Client: One aspartate on a helix of bacterial thioredoxin is hydrogen-bonded all along the backbone of a nanobody loop, and I want to understand the interface around it.

The thioredoxin target is: MVQLTRENFDEEVTEAVGRVLVDFWGPGCGPCRVMESVLEAVAARHPEVKVAQLDVAEHPDIAWAFRIVSVPTLLLFRDGVPVGEIVGAVPASRVEKLLAAA

The starting nanobody is: QVQLVESGGGLVQAGGSLRLSCAASGFDGVVWRMEWYRQAPGKEREGVARIGFFGHGTRYADSVKGRFTISRDNAKNTVYLQMNSLKPEDTAVYYCNVEALVGVLELESYWGQGTQVTVSA

This is the structural model for those sequences.
């Protein structure tokens, strides 16, 4: 999975064509580890979807820009536009449903 | 209220340069993406250059690559278009477009009124 920074965020998310799932996570977050495993499984089944992660402790400005108030939070982007959100750790079926609706 | 102020247009000879600027003010939220469009007489509006939130991930129309450079100053909420080696084909009204995140999944698009660029042979 792609690790997002200030230097690559635009290329990987803002200007990306297609769907990008961004996992907002933080250190010391048990539910974030659960969500990471879910996303690894989703990524394997959907190679056309980019899956990326953003550490909110390292990049609070990005988290603030998207109004992320808790972790884990998953945002779905389509062609650089945020189109979906899941707050909290969820099973893969919920993530699949989000992808299907986009 | 959101205001976009474009400046820097004018009349220039072929081979010359101009620098356009677009200052955004009055918005409630985060300026997400900034883009320049242009519309020549009798043609549809086309994208010219786009720049992402952190000033990376720039994109250019093929017709302007290597000649035009987009940049932004987030402290001033201003986007710039440096236009070098201008050609008569670049003659158009140039428009600034700003997309702002005004909510979690709310993206609003704002347009300037345009600035005329005329390139004489």
């Amino acid at each position: 999975m792609v690790q997002l920074t200030r230097e690559n965020f635009d290329e990987e998310v803002t200007e990306a064509v297609g769907r990008v799932l961004v996992d907002f996570w933080g250190p010391g977050c048990g539910p974030c580890r659960v969500m990471e495993s879910v996303l690894e499984a989703v990524a394997a089944r959907h190679p056309e979807v980019k899956v990326a992660q953003l550490d909110v402790a390292e990049h609070p400005d990005i988290a603030w820009a998207f109004r992320i108030v808790s972790v884990p939070t998953l945002l779905l982007f389509r062609d650089g536009v945020p189109v979906g959100e899941i707050v909290g750790a969820v099973p893969a079926s919920r993530v699949e449903k989000l992808l299907a609706a986009a | 209220q959101v205001q976009l102020v474009e400046s820097g247009g004018g009349l220039v000879q072929a081979g010359g340069s101009l620098r356009l600027s677009c200052a955004a003010s009055g918005f409630d939220g985060v300026v997400w993406r900034m883009e320049w469009y242009r519309q020549a007489p009798g043609k549809e509006r086309e994208g010219v250059a786009r720049i992402g939130f952190f000033g990376h991930g720039t994109r250019y129309a093929d017709s302007v690559k290597g000649r035009f450079t987009i940049s932004r100053d987030n402290a001033k909420n201003t986007v710039y278009l440096q236009m070098n080696s201008l050609k008569p084909e670049d003659t158009a009204v140039y428009y600034c477009n700003v997309e702002a995140l005004v909510g979690v999944l709310e993206l609003e698009s704002y347009w300037g009124q345009g600035t005329q660029v005329t390139v004489s042979a």

Consultant: That is target D10, held by binder residues 53 to 56 in CDR2, numbering sequentially along each chain. Beside it, target F9, I62, A65 and F66 form a hydrophobic patch. CDR1 lies against F9, T14, A65 and F66, while CDR3 reaches the target's R67 and its strand from V81 to G84. All structures and binding effects here are computed, and none is measured.

Client: The first step is F54L in CDR2. The phenylalanine rests on target R6, F9 and I62, and its backbone bonds to D10. What happens?

Consultant: Predicted stability is about unchanged, so the starting design remains the running best. Leucine keeps the same partners, which suggests that a nonpolar side chain can serve here without a ring.

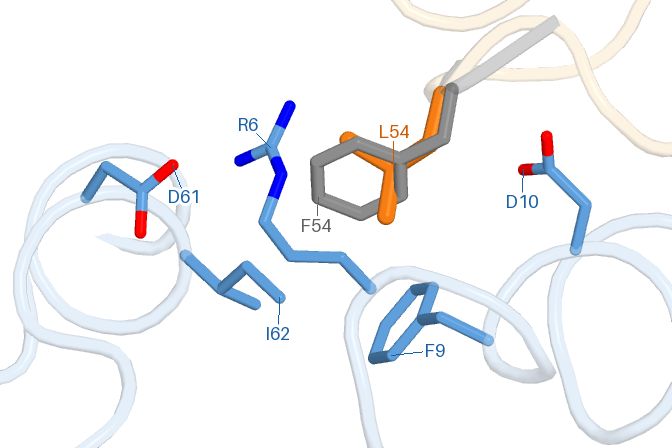
F54L near target R6, F9, D10 and I62, with the old side chain gray, the new one orange and target residues blue. Throughout, dashed lines are the polar contacts of just the one model drawn; a bond that most other predictions lack is treated as absent in the text.

Client: What about F53W, next door? Binder F53 contributes just a backbone hydrogen bond to target D10.

Consultant: That change is predicted to stabilize the complex, and it enters the running best. Tryptophan keeps the bond and also lies across target F9, I62, A65 and F66. Its larger ring probably covers hydrophobic surface that phenylalanine leaves open.

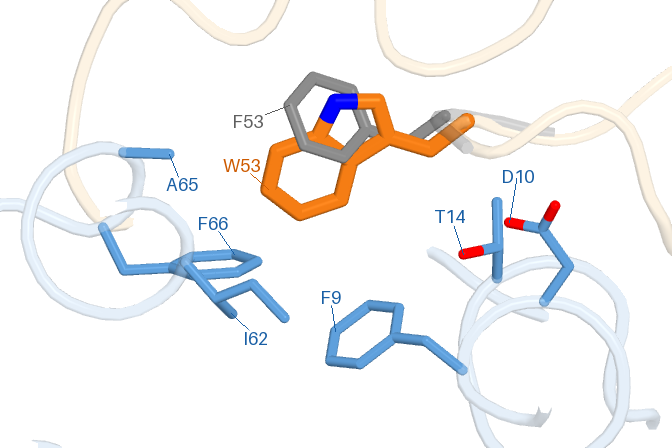
F53W with target F9, I62, A65 and F66.

Client: Next come R50Y, G55E and L107M together. Binder R50 forms a salt bridge with target E15, G55 bonds to target D10, and L107 in CDR3 sits on target V81 and P82.

Consultant: The variant underperforms badly in silico, with no reliable binding mode. Tyrosine cannot form the salt bridge, and glutamate would bring negative charge close to D10. Either could hurt, but this step cannot separate the changes.

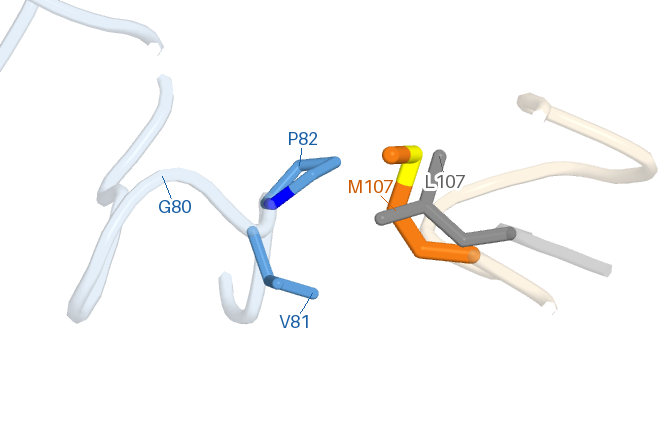
L107M with target G80, V81 and P82.

Client: How does F54L fare with W53 in place? Binder F54 still touches target R6, F9, I62 and D10.

Consultant: Here it is predicted to destabilize the complex, so F54 stays. Leucine holds R6, F9 and the D10 bond but loses I62, and binder L101 leaves target A65. Those losses alone may not explain the result; the effect seems to depend on the surrounding residues.

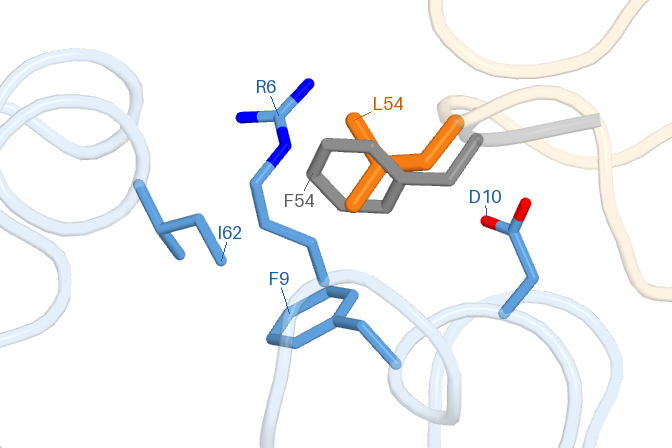
F54L with target R6, F9, D10 and I62.

Client: Over in CDR1, binder V30 leans on target A65. What does V30I do?

Consultant: It makes no appreciable difference in silico and is not kept. Isoleucine touches the same A65, so its extra carbon apparently finds nothing new to cover.

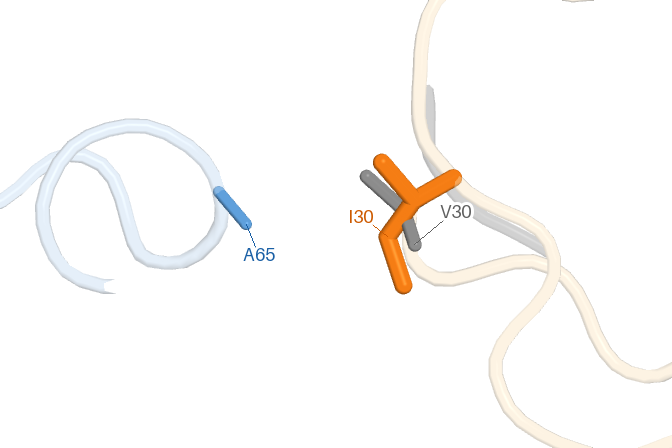
V30I beside target A65.

Client: Then G52R, G55Y and G103Q. Binder G52 grazes target D10, T14 and E15, G55 bonds to D10, and G103 only brushes target R67.

Consultant: A large destabilization is predicted, and the nanobody has no dependable placement. Glycine permits tight turns and close approach, so bulky replacements may crowd the target or distort the loops. No single change can be blamed.

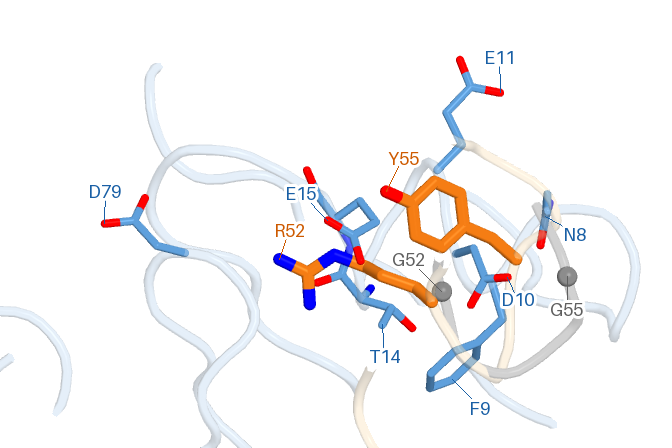
G52R and G55Y laid onto the earlier design's pose, near target D10, E11, T14 and E15.

Client: And G52I, F54I and G55T? That replaces the same CDR2 glycines near target D10, plus the ring on target R6, F9 and I62.

Consultant: This set falls far short of the running best in silico, again without a trustworthy pose. All the new residues branch at the beta carbon, which restricts the backbone and could disturb the turn around D10.

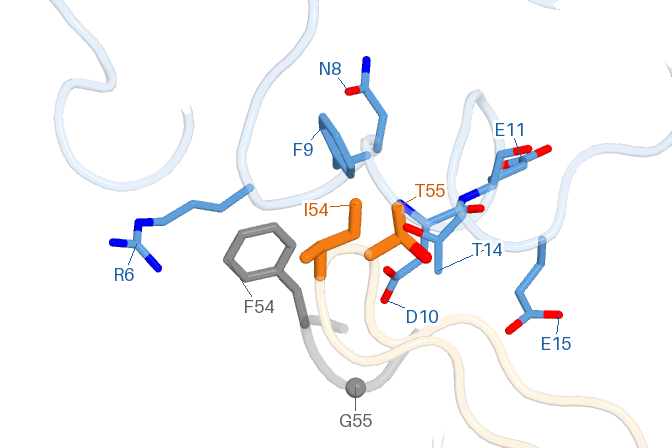
F54I and G55T laid onto the earlier design's pose, near target R6, F9, D10 and E11.

Client: The next step is L107F alone, where the binder's leucine covers target V81 and P82.

Consultant: It is predicted to destabilize the complex severely and is dropped. No convincing pose emerges, so contacts cannot explain why. The rigid ring may fit poorly with CDR3 as it stands.

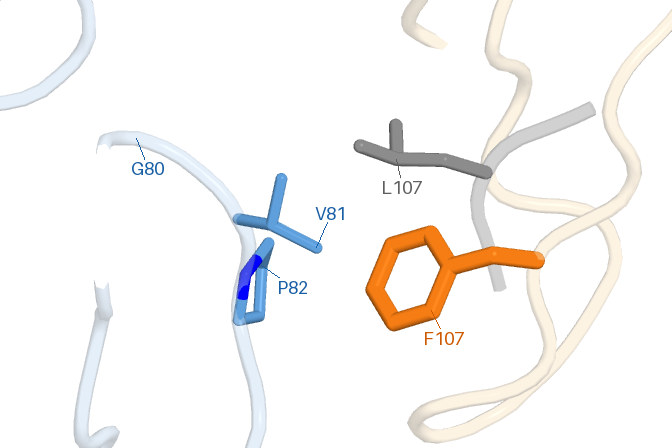
L107F with target G80, V81 and P82.

Client: Suppose V30I, V102P and L107F come together. Binder V30 touches target A65, the V102 backbone bonds to target R67, and L107 touches target V81 and P82.

Consultant: The combination outperforms the running best in silico, and all three changes carry forward. I30 reaches both A65 and F66 on the target, P102 keeps the R67 bond, and F107 rests on V81. Binder G52 and R59 also gain hydrogen bonds to target E15. Proline may stiffen CDR3 into a shape that accommodates the ring. Neither V30I nor L107F helps alone, but V102P is not isolated, so the credit belongs to the set.

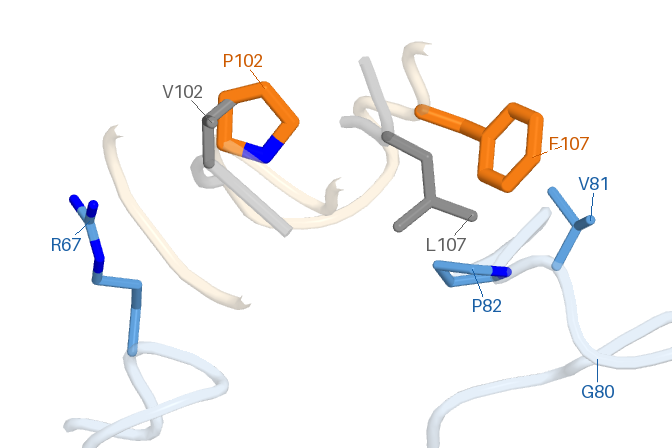
L107F and V102P with target R67, V81 and P82.

Client: Now I30V, W53R and V104Q. Binder I30 and W53 share target A65 and F66, W53 also covers F9 and I62, and V104 skims target F66, R67, L75 and E85.

Consultant: The complex is predicted to be much less stable, and no pose is credible. Putting charged arginine where tryptophan covers a hydrophobic patch is a plausible cause, though the other changes may contribute.

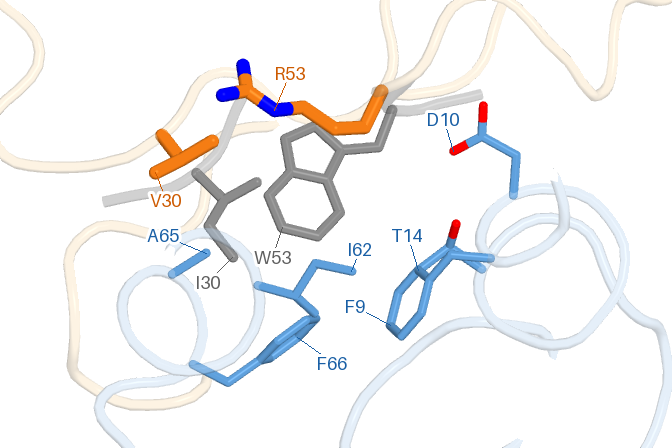
W53R and I30V with target F9, I62, A65 and F66.

Client: What about W53F by itself? The tryptophan spans target F9, I62, A65 and F66 and bonds through its backbone to D10.

Consultant: The reversal underperforms in silico, so W53 stays. Phenylalanine retains only the D10 bond, and binder I30 loses target F66. This supports the idea that the patch needs the larger ring.

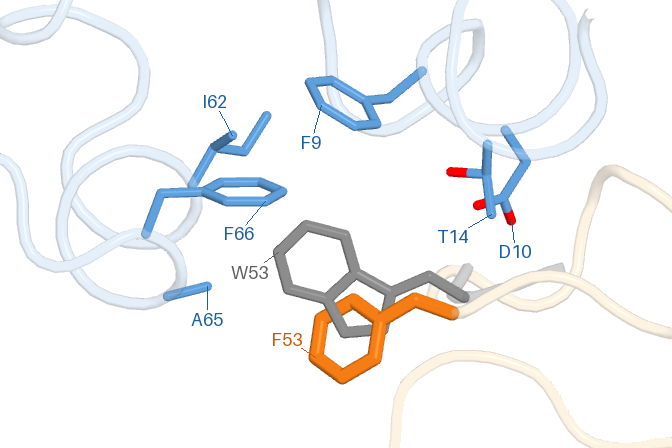
W53F with target F9, D10, I62, A65 and F66.

Client: In CDR3, V104Y replaces a valine that lightly touches target F66, R67, L75 and E85.

Consultant: Strong destabilization is predicted, with no well-defined binding mode. Light contact need not mean spare room, and tyrosine may simply be too large there.

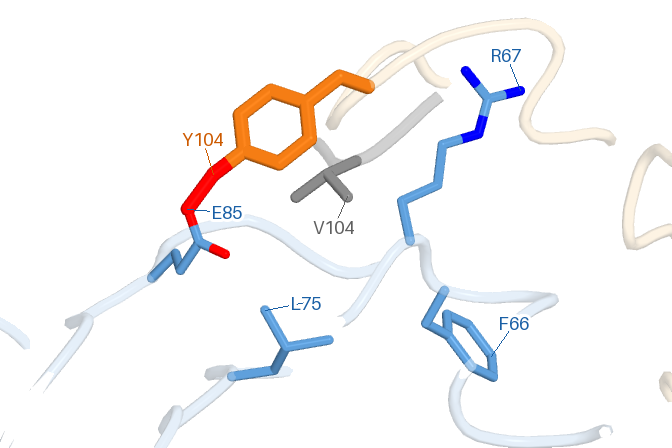
V104Y with target F66, R67, L75 and E85.

Client: How about F54L on the present running best? Binder F54 has its usual target partners, R6, F9, I62 and D10.

Consultant: This time it is predicted to stabilize the complex, and L54 is adopted. Leucine keeps R6, F9 and the D10 bond but gives up I62, while binder W32 and L101 lose target F9 and F66, respectively. The contacts do not explain the gain. One change has now been neutral, harmful and helpful in silico, depending on its background.

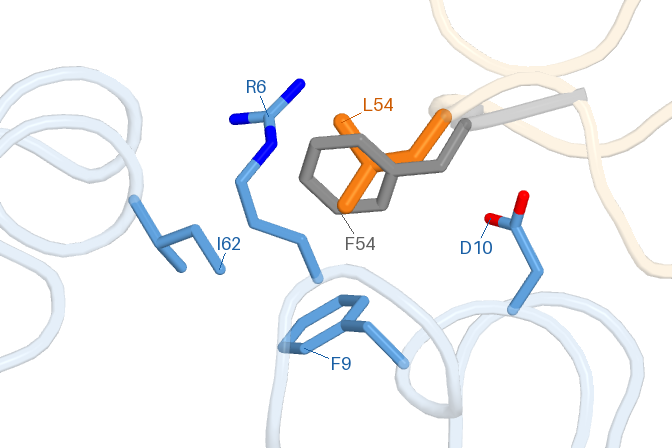
F54L with target R6, F9, D10 and I62.

Client: Binder V104 now nestles against target F66 and L75. What does V104W do?

Consultant: It underperforms by a wide margin in silico. Tryptophan keeps both partners and adds target E85, but binder L105 comes off target G84. As with tyrosine, bulk probably pushes CDR3 out of its fit, despite the added contact.

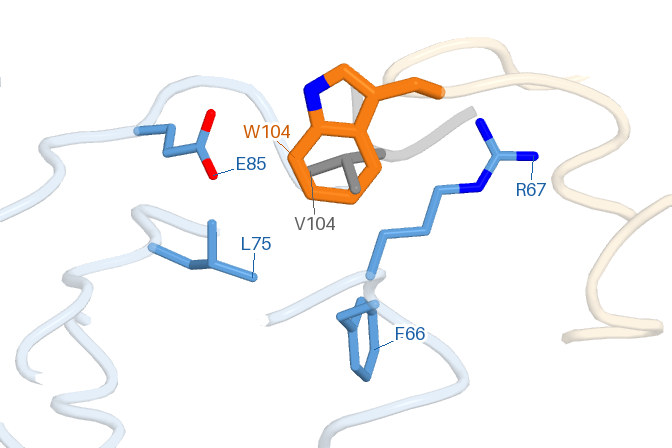
V104W with target F66, R67, L75 and E85.

Client: And I30W, where the binder's isoleucine sits on target A65 and F66?

Consultant: The prediction is a much less stable complex. Tryptophan touches the same residues, while binder R33 loses target E15 and binder V104 picks up target R67. Those shifts explain little, though the large ring may strain a spot suited to valine or isoleucine.

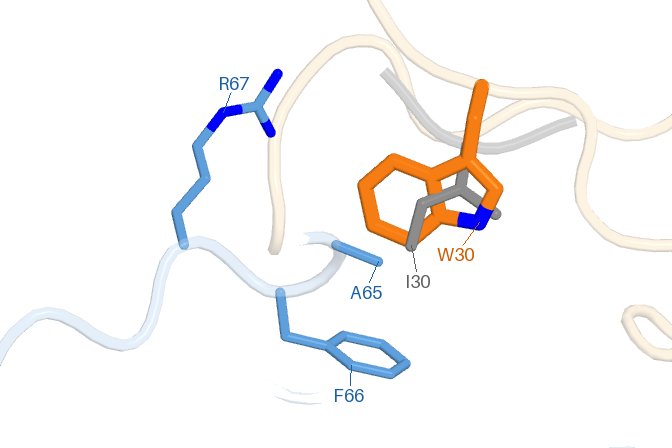
I30W with target A65, F66 and R67.

Client: Next are L54D, P102Q and L105M. Binder L54 touches target R6, F9 and D10, P102 bonds to target R67, and L105 lies along target P82, V83 and G84.

Consultant: Together they underperform heavily in silico, leaving the pose uncertain. Aspartate would put charge against F9 and near D10, and glutamine would remove proline's constraint. Their separate effects, and methionine's, remain unknown.

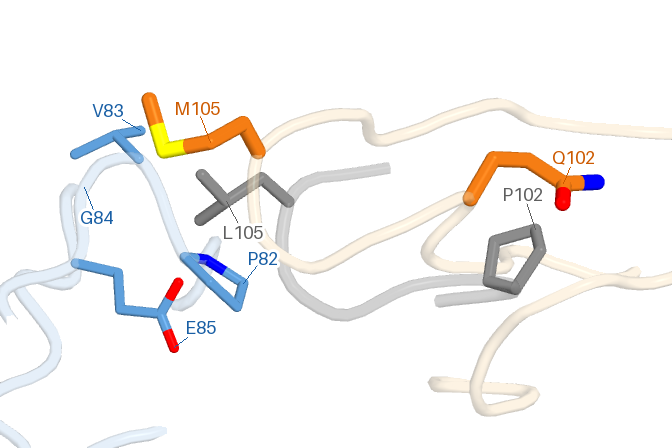
L105M and P102Q with target P82, V83, G84 and E85.

Client: What of I30L, W53F and P102V? Binder I30 and W53 cover the target's patch around A65 and F66, and P102 bonds to target R67.

Consultant: They are predicted to destabilize the complex greatly. L30 only grazes target A65 and R67, and F53 reaches A65 and F66 but misses F9 and I62. V102 keeps the R67 bond, while binder W32 loses its hydrogen bond to target G80. Thinner coverage of the patch probably contributes, since W53F also underperforms alone.

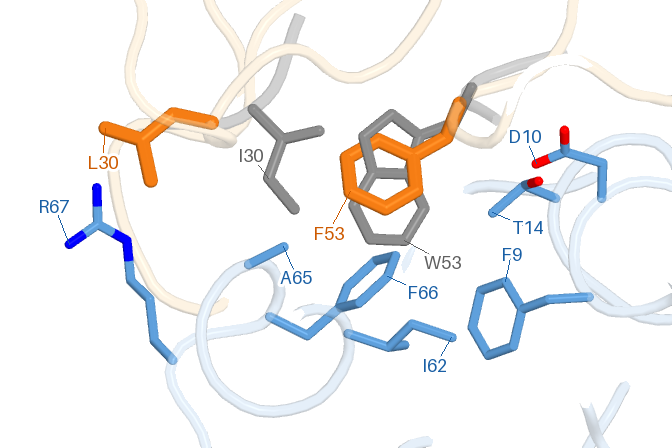
W53F and I30L with target F9, I62, A65, F66 and R67.

Client: Then G52Y, L54Y and V104W. Binder G52 lies close to target D10, T14 and E15, L54 rests on target R6 and F9, and V104 on target F66 and L75.

Consultant: In silico this trails far behind the running best, and no pose can be trusted. V104W is already costly alone, so the result says little about either tyrosine.

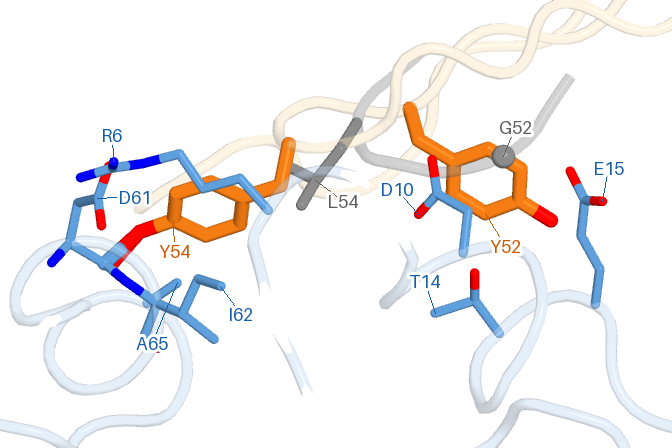
L54Y and G52Y with target R6, D10, T14, E15 and I62.

Client: What about P102E? The binder's proline bonds through its backbone to target R67.

Consultant: The change is predicted to destabilize the complex sharply. Glutamate keeps the backbone bond but forms no salt bridge with R67. Binder I30 loses target F66, and binder V104 loses target L75 while gaining R67. Proline's value likely lies in shaping the loop.

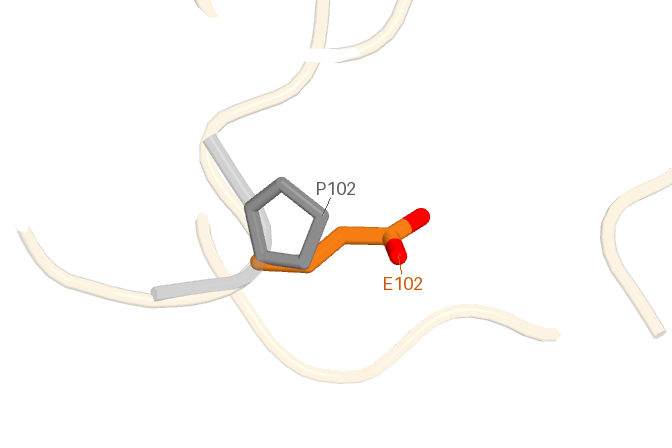
P102E, with no target residue close enough to be drawn.

Client: Which design is best overall?

Consultant: The one carrying V30I, F53W, F54L, V102P and L107F. It far outperforms the start in silico, with a confidently predicted interface.

Its sequence is: QVQLVESGGGLVQAGGSLRLSCAASGFDGIVWRMEWYRQAPGKEREGVARIGWLGHGTRYADSVKGRFTISRDNAKNTVYLQMNSLKPEDTAVYYCNVEALPGVLEFESYWGQGTQVTVSA

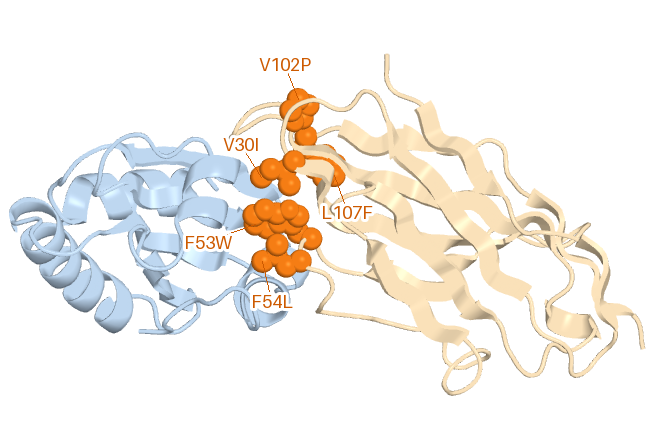
The final complex, with the target pale blue, the binder pale orange and side chains that differ from the start as orange spheres.

Client: So what does this target want from a binder?

Consultant: The predictions favor tryptophan at binder position 53, covering target F9, I62, A65 and F66, flanked by a compact isoleucine at 30 and a nonpolar residue at 54, leucine in this background. They favor an intact CDR2 backbone around target D10. Binder W32 and R33, which bond to the target's backbone, and R50, paired with target E15, persist throughout, though none is tested alone.

In CDR3 they favor proline at 102 together with phenylalanine at 107 on target V81, a small valine at 104 against target F66 and L75, and a retained leucine at 105 along the target's strand. They disfavor large rings at 30 and 104, glutamate at 102, and a smaller ring at 53. Replacing the glycines at 52 and 55 looks risky, although that evidence comes only from combined changes. At 54 and 107, the predicted value of a side chain depends on the rest of the binder, so each needs judging in context.